# Reading an Interface: A Minibinder for an Integrase DNA-Binding Domain

The target is an integrase DNA-binding domain-containing protein from Novosphingobium, possibly just one domain of it. The site spans a helical surface and neighboring strands, which a 93-residue minibinder meets with its helices and a trailing loop.

Target sequence: MPLKELEVKYAPRRQRPYKLSDGGGLHVLVQPNGSKLWRLKYRFNGKEKLLSFGKYPDVTLATARAKRGEAKALLADGVDPAALRQAEQKEPSVGFGDCLTGSTMPFRRHDR

Starting binder: SRRERRRYARRVVRAVASGELSEREIDRIAREAVRRLSPRELMKLLGKIAQTPMGRRHFPRLRRRMGEHSPEFRERHRRWMRGVRVEGEEASQ

A model of the two together, with the target as the first chain:
């Protein structure tokens, strides 16, 4: 069953982290310190992948669902939802490291 | 039609992924893409471009030019980027 707003709002702290699922790979992770993190678990090219959408209540249930919808639309077209974010977050590996190591660079790798 | 827009988008991905593009060519592609595709379709187009090595090289300029020609796309892209983080390698297992 999909989550209700009040279930997220009043989700109790516990000694161990736990998840409340909204379906379609969306869940909120409730951490022992009380923080509530929206995450989307999905598969792309045979790999399980995970996005984070931010914290409740800054990110509401409605906003998290909208982000899930956008991600699912991209997946339906064969697009990895992470690709848009990674393309913006790419930091140039300084040419020194790239030149000396060629293709073997430690990560977080970006495409060169 | 929807089929025509998909065929057009596929051609753009191939063009952007196949070689170096000048600033003039990138702006021309951005203007045409904005005319032909909705903001949602532009997001998908950029996502496919970002999945190729040469596309990633052109991505910042292409995305910027598209935003200059489409405020709706610029806002949609900004909303997607806000707060979204890619988890590390261990999270993908």

Every structure and binding outcome here is a computational prediction, with nothing measured in the laboratory. All mutations are in the binder, and each mutant is made from and compared with the current lead, initially the starting design.

## 1. Positions 63 and 79

Q: How do R to Y at position 63 and R to I at position 79 affect affinity?

A: Predicted affinity falls sharply. In helix 4, Y63 packs against target E88 but cannot keep arginine's salt bridge. In helix 5, I79 loses a backbone hydrogen bond to target K67. Either mutation could be responsible.

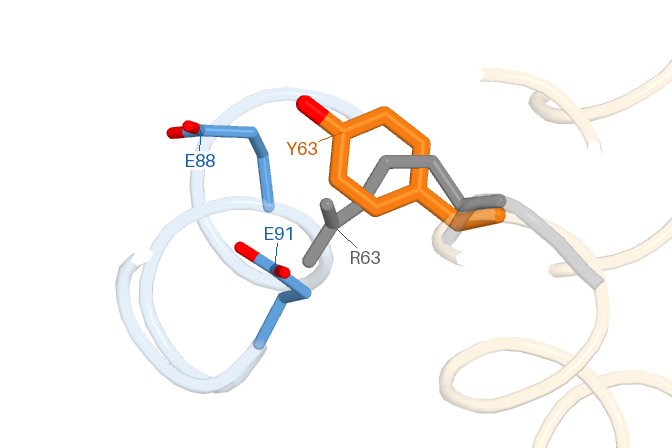
R to Y at position 63 near target E88 and E91, with the old binder overlaid on the new pose (old side chain gray, new orange, target residues blue). These views use one predicted model apiece and draw its polar contacts as dashes; a bond that most other predictions lack is treated as absent in the text.

## 2. Positions 47 and 53

Q: Do G to I at position 47 and P to Q at position 53 leave affinity intact?

A: No, predicted binding is far worse, and the mutant cannot be placed reliably. G47, in helix 3, grazes target V79, A83 and L84, so isoleucine may not fit. Losing P53, which has no lasting contact, might instead disturb helix 4.

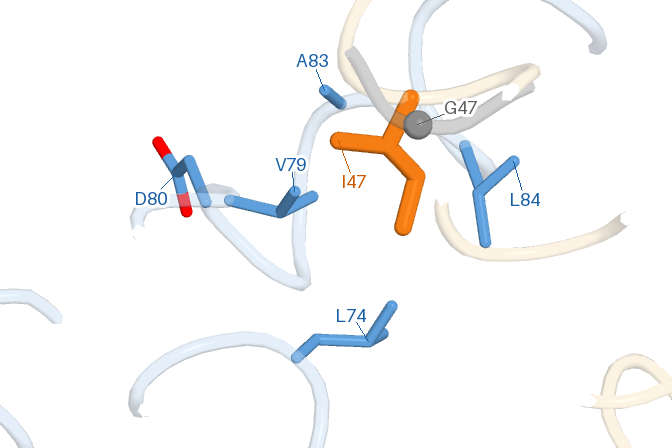
G to I at position 47, overlaid on the earlier pose near target V79, A83 and L84.

## 3. Positions 59, 60 and 89

Q: What should we expect from F to Y at position 59, P to N at position 60 and E to D at position 89?

A: Binding likely improves, and this mutant becomes the current lead. In helix 4, Y59 keeps the aromatic packing on target L84, A87 and E88, while N60 adds contact with target E91. In the loop, D89 only brushes target E48. The credit cannot be divided.

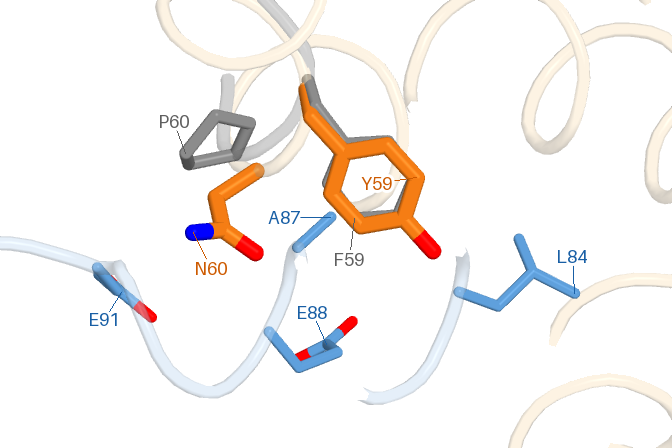
F to Y at position 59 and P to N at position 60, with target L84, A87, E88 and E91.

## 4. Positions 40, 64 and 77

Q: With R to L at position 40, R to E at position 64 and H to N at position 77, is binding tighter or looser?

A: Much looser, by prediction. E64 gives up a salt bridge to target E91, and N77 loses histidine's hydrogen bond to target E88. Position 40, in helix 3, remains marginal. Weaker engagement of these acids may contribute.

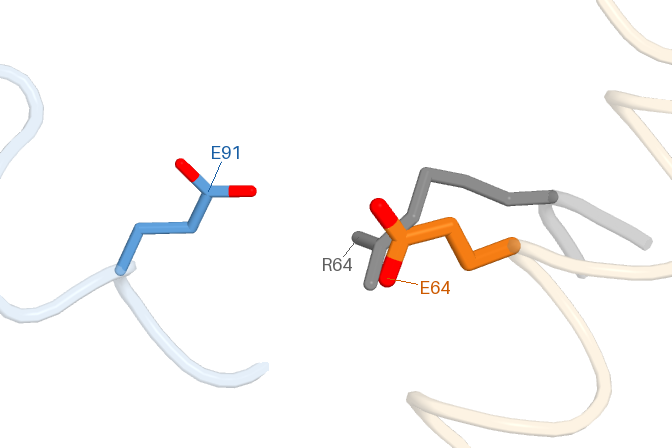
R to E at position 64, with target E91.

## 5. Position 81

Q: What does M to W at position 81 do to the strength of the complex?

A: It greatly weakens the modelled complex. This helix 5 residue still packs on target L84, R85 and E88, but its backbone hydrogen bond to target R85 disappears. A rigid indole probably fits less well than flexible methionine.

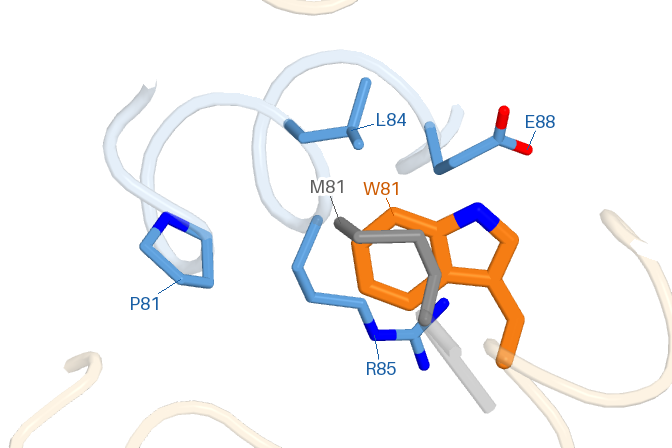
M to W at position 81, with target L84, R85 and E88.

## 6. Position 89

Q: How does D to Q at position 89 affect affinity?

A: No discernible effect is predicted, so D89 stays. Glutamine loses only a glancing contact with target E48, suggesting that this loop position contributes little.

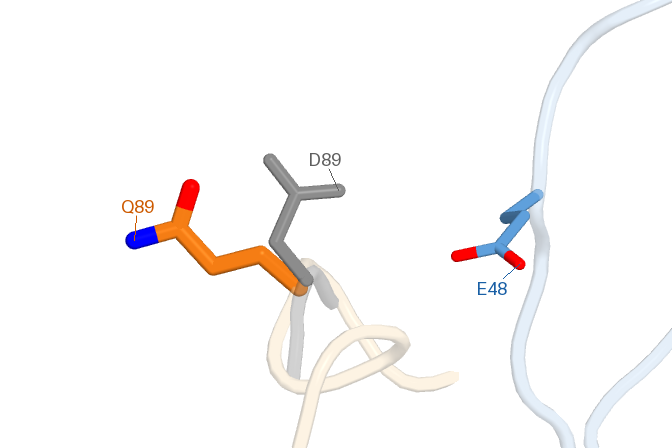
D to Q at position 89, with target E48.

## 7. Position 44

Q: Does K to E at position 44 leave affinity intact?

A: Yes, predicted affinity holds, and the current lead stands. Both residues pack from helix 3 against target D77. Glutamate brings like charges together, but perhaps solvent screens the repulsion.

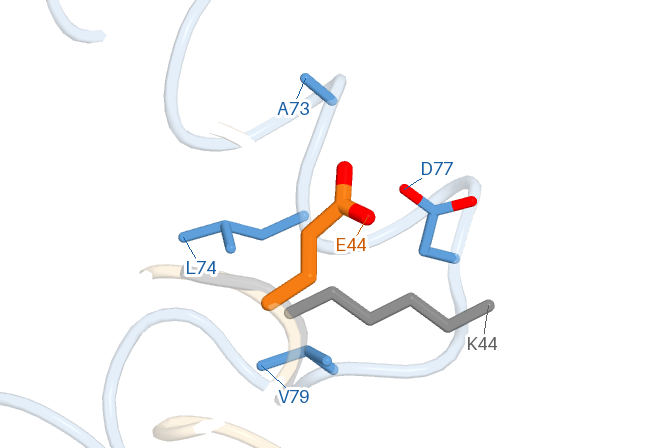
K to E at position 44, with target A73, L74, D77 and V79.

## 8. Position 83

Q: What should we expect from G to S at position 83?

A: Binding is likely much impaired. Glycine lies lightly against target S52, F53 and G54. Serine gains a hydrogen bond to target K67, but binder R79 loses its own, and binder W80 loses target L51 and F53. The loop may need glycine's small size or backbone freedom.

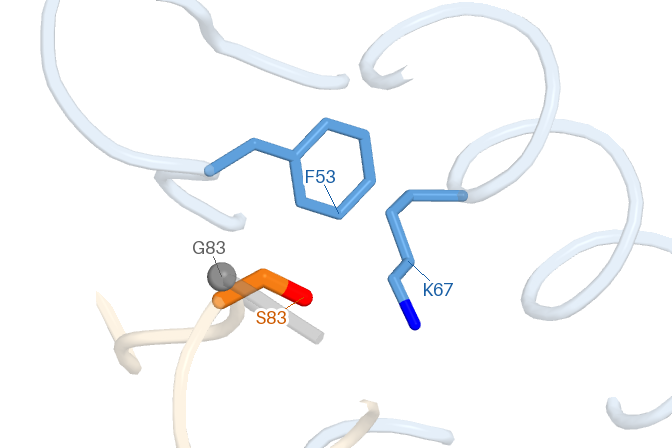
G to S at position 83, with target F53 and K67.

## 9. Position 85

Q: With R to N at position 85, is binding tighter or looser?

A: Neither, by prediction, so arginine stays. This loop residue hydrogen-bonds to target S52 backbone to backbone, which asparagine does equally well.

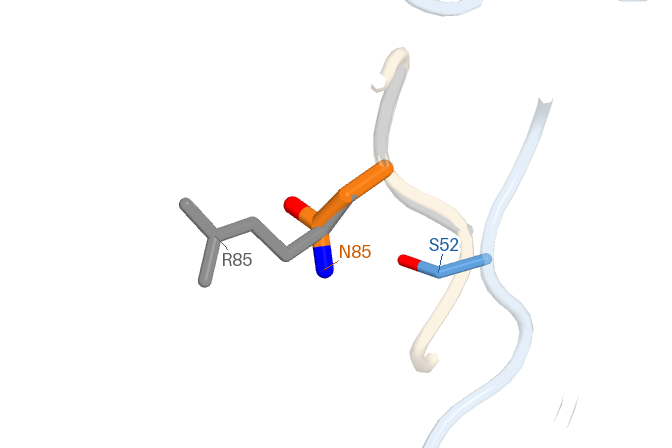
R to N at position 85, with target S52.

## 10. Positions 63, 79 and 81

Q: What do R to K at position 63, R to L at position 79 and M to R at position 81 do to the complex?

A: They weaken it greatly in the prediction. K63 loses the salt bridge to target E88, while L79 keeps its backbone bond to target K67. R81 pairs with target E88, but gives up methionine's packing and sits near the like charge of target R85. That trade looks costly, though it is not tested alone.

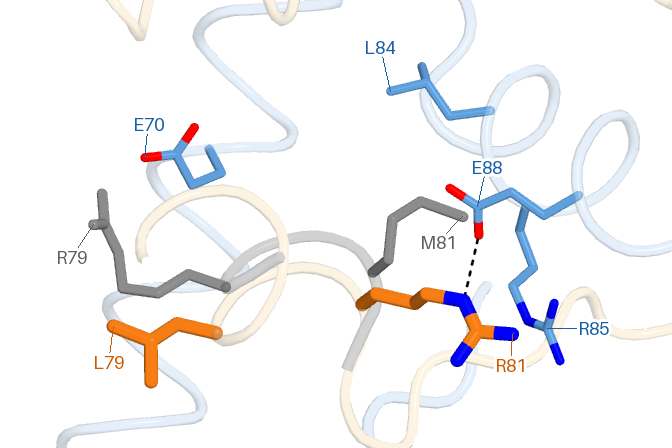
M to R at position 81 and R to L at position 79, with target E70, L84, R85 and E88.

## 11. Positions 77 and 84

Q: How do H to Y at position 77 and V to M at position 84 affect affinity?

A: Predicted affinity increases, and both mutations enter the current lead. In helix 5, Y77 keeps the hydrogen bond to target E88 and adds packing against it. In the loop, M84 keeps target F53 and exchanges target K67 for L51 and R85. Better packing may outweigh the salt bridge that binder R63 loses.

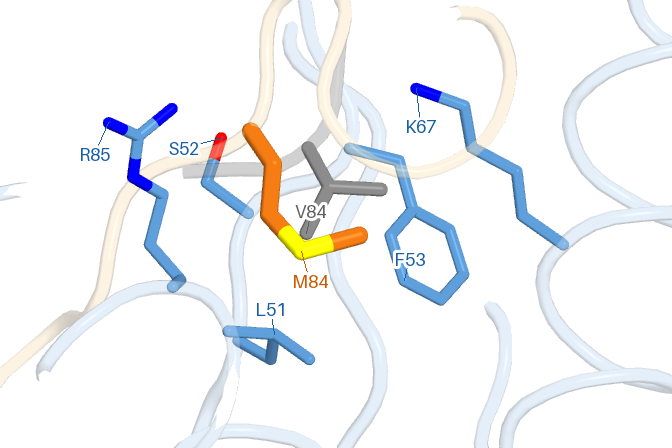
V to M at position 84, with target L51, F53, K67 and R85.

## 12. Position 68

Q: Does E to M at position 68 leave affinity intact?

A: No, predicted affinity drops. Neither residue makes lasting target contact from helix 4. Elsewhere, binder Q51 loses a hydrogen bond to target G78 while other contacts appear, so the contacts offer no clear explanation.

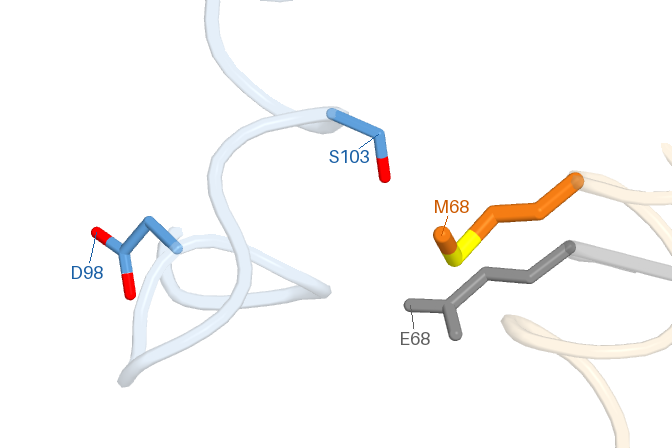
E to M at position 68, with target D98 and S103.

## 13. Positions 64 and 85

Q: What should we expect from R to Q at position 64 and R to K at position 85?

A: Binding is likely comparable, and the current lead stands. K85 preserves the backbone pairing with target S52. Q64 loses the salt bridge to target E91, which therefore seems dispensable.

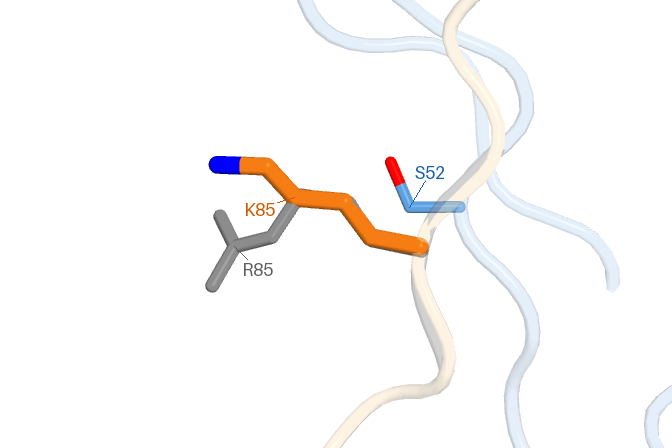
R to K at position 85, with target S52.

## 14. Position 82

Q: With R to K at position 82, is binding tighter or looser?

A: Neither is predicted, so R82 stays. Lysine keeps this loop position's backbone bond to target K67 and adds a hydrogen bond to the backbone of target D58. Losses elsewhere, including binder M81 packing on target L84, may offset that gain.

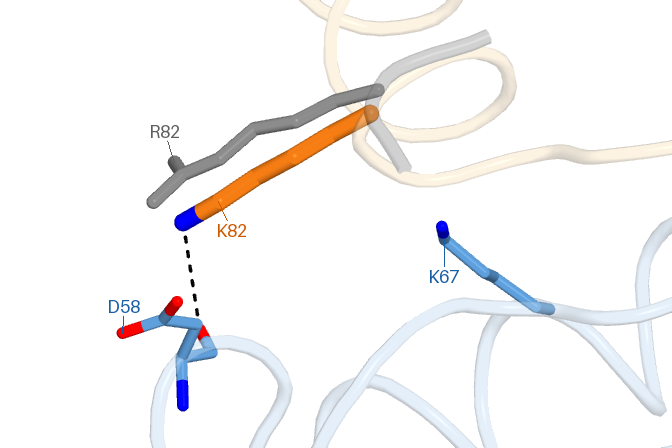
R to K at position 82, with target D58 and K67.

## 15. Positions 40, 59 and 68

Q: What do R to E at position 40, Y to W at position 59 and E to G at position 68 do to the complex?

A: Nothing notable is predicted, and none is kept. W59 covers target L84, A87 and E88 as tyrosine does, suggesting room for various rings. E40 merely skims target A73, and position 68 still makes no lasting contact.

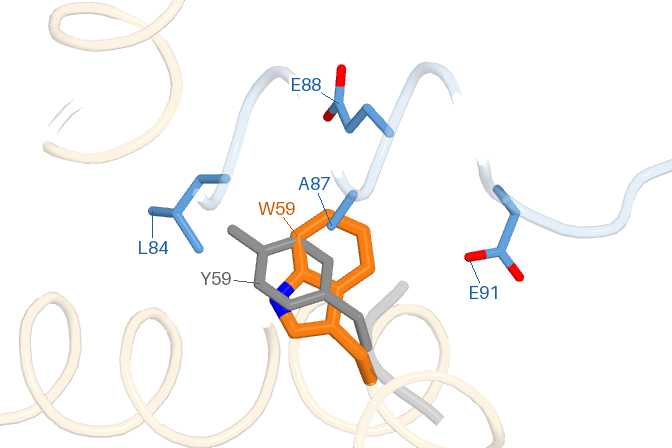
Y to W at position 59, with target L84, A87, E88 and E91.

## 16. Positions 76, 77 and 87

Q: How do R to K at position 76, Y to F at position 77 and E to A at position 87 affect affinity?

A: Predicted affinity barely moves, and the current lead stands. K76 keeps helix 5's salt bridge to target E70. F77 packs on target E88 without the hydrogen bond, and A87 in the loop lets go of target L50 and S52. New bonds from binder Y59 and R63 to target E88 may compensate.

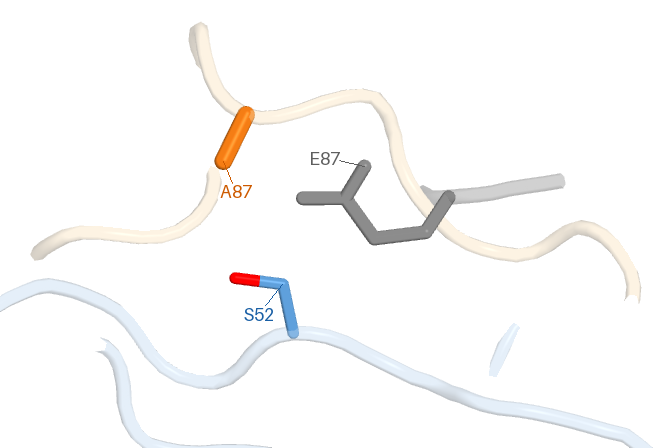
E to A at position 87 near target S52, with the old binder overlaid on the new pose.

## 17. Position 80

Q: Does W to F at position 80 leave affinity intact?

A: No, predicted affinity actually increases, and F80 joins the current lead. This helix 5 ring keeps target K67, E70, A71 and L74 but releases target L51, F53 and P81. Lost contacts cannot themselves explain a gain; perhaps the smaller ring sits with less strain.

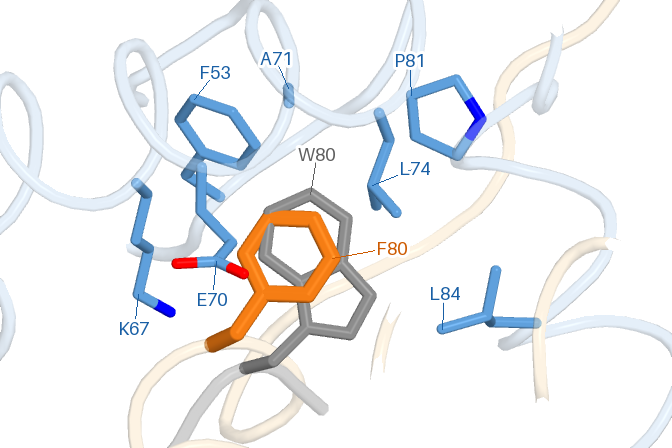
W to F at position 80, with target F53, K67, E70, A71, L74 and P81.

## 18. Position 91

Q: What should we expect from A to Y at position 91?

A: Binding is likely comparable, so alanine stays. Near the binder's end, it grazes target R39 and L50, whereas tyrosine finds no lasting partner. The tail may be too mobile to exploit a ring.

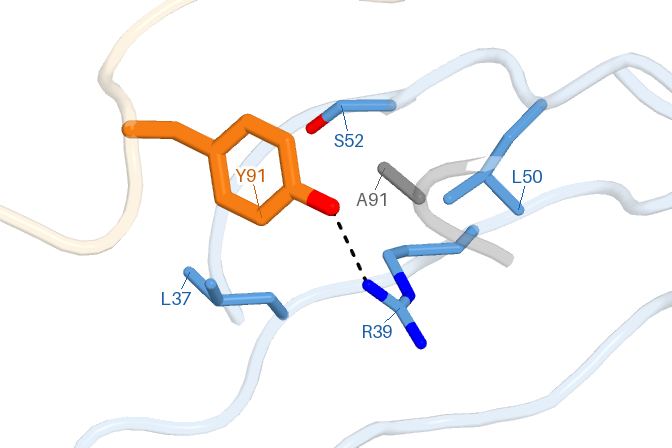
A to Y at position 91 near target R39 and L50, with the old binder overlaid on the new pose.

## 19. Position 84

Q: With M to V at position 84, is binding tighter or looser?

A: Neither, by prediction, so M84 stays. The pose shifts, but valine keeps the packing on target L51 and F53 and the backbone bond to target R85. This hints that Y77 drives the gain in mutant 11, although position 80 has changed since.

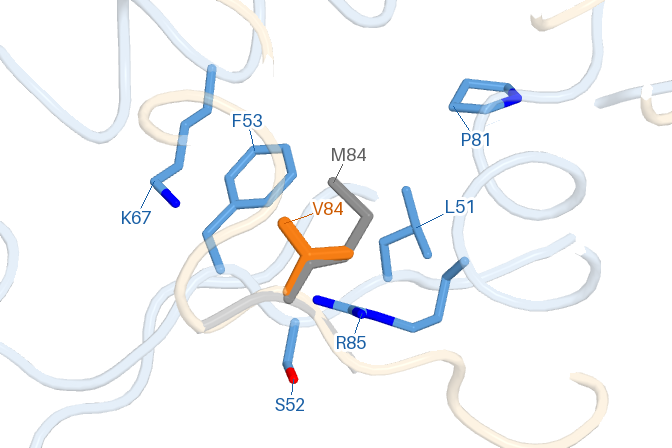
M to V at position 84, with target L51, F53 and R85.

## What the target wants

The best design is mutant 17, which carries Y59, N60, Y77, F80, M84 and D89. Its modelled interface is confident, and its predicted binding is far better than at the start.

Final binder: SRRERRRYARRVVRAVASGELSEREIDRIAREAVRRLSPRELMKLLGKIAQTPMGRRHYNRLRRRMGEHSPEFRERYRRFMRGMRVEGDEASQ

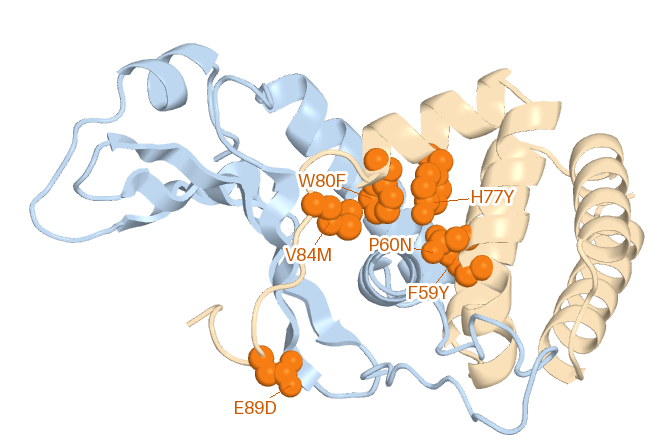
The final complex, with the target pale blue, the binder pale orange and side chains that differ from the start as orange spheres.

The predictions favor well-fitted packing around binder helix 5. They prefer phenylalanine to tryptophan at position 80, against target A71 and L74, and methionine at 81, against target L84 and R85. Position 84 accepts methionine or valine against target L51 and F53. Aromatic rings suit positions 59 and 77 beside target E88, and either arginine or lysine at 76 pairs with target E70.

In the loop, the predictions favor glycine at 83 and backbone pairing with target S52, while tolerating the side chains tried at 82, 85, 89 and 91. They argue against tryptophan at 81, serine at 83 and, for unclear reasons, methionine at 68. They also counsel caution with arginine at 81 and with replacing binder G47, P53, R63 or R79, although those mutations are tested only in combination.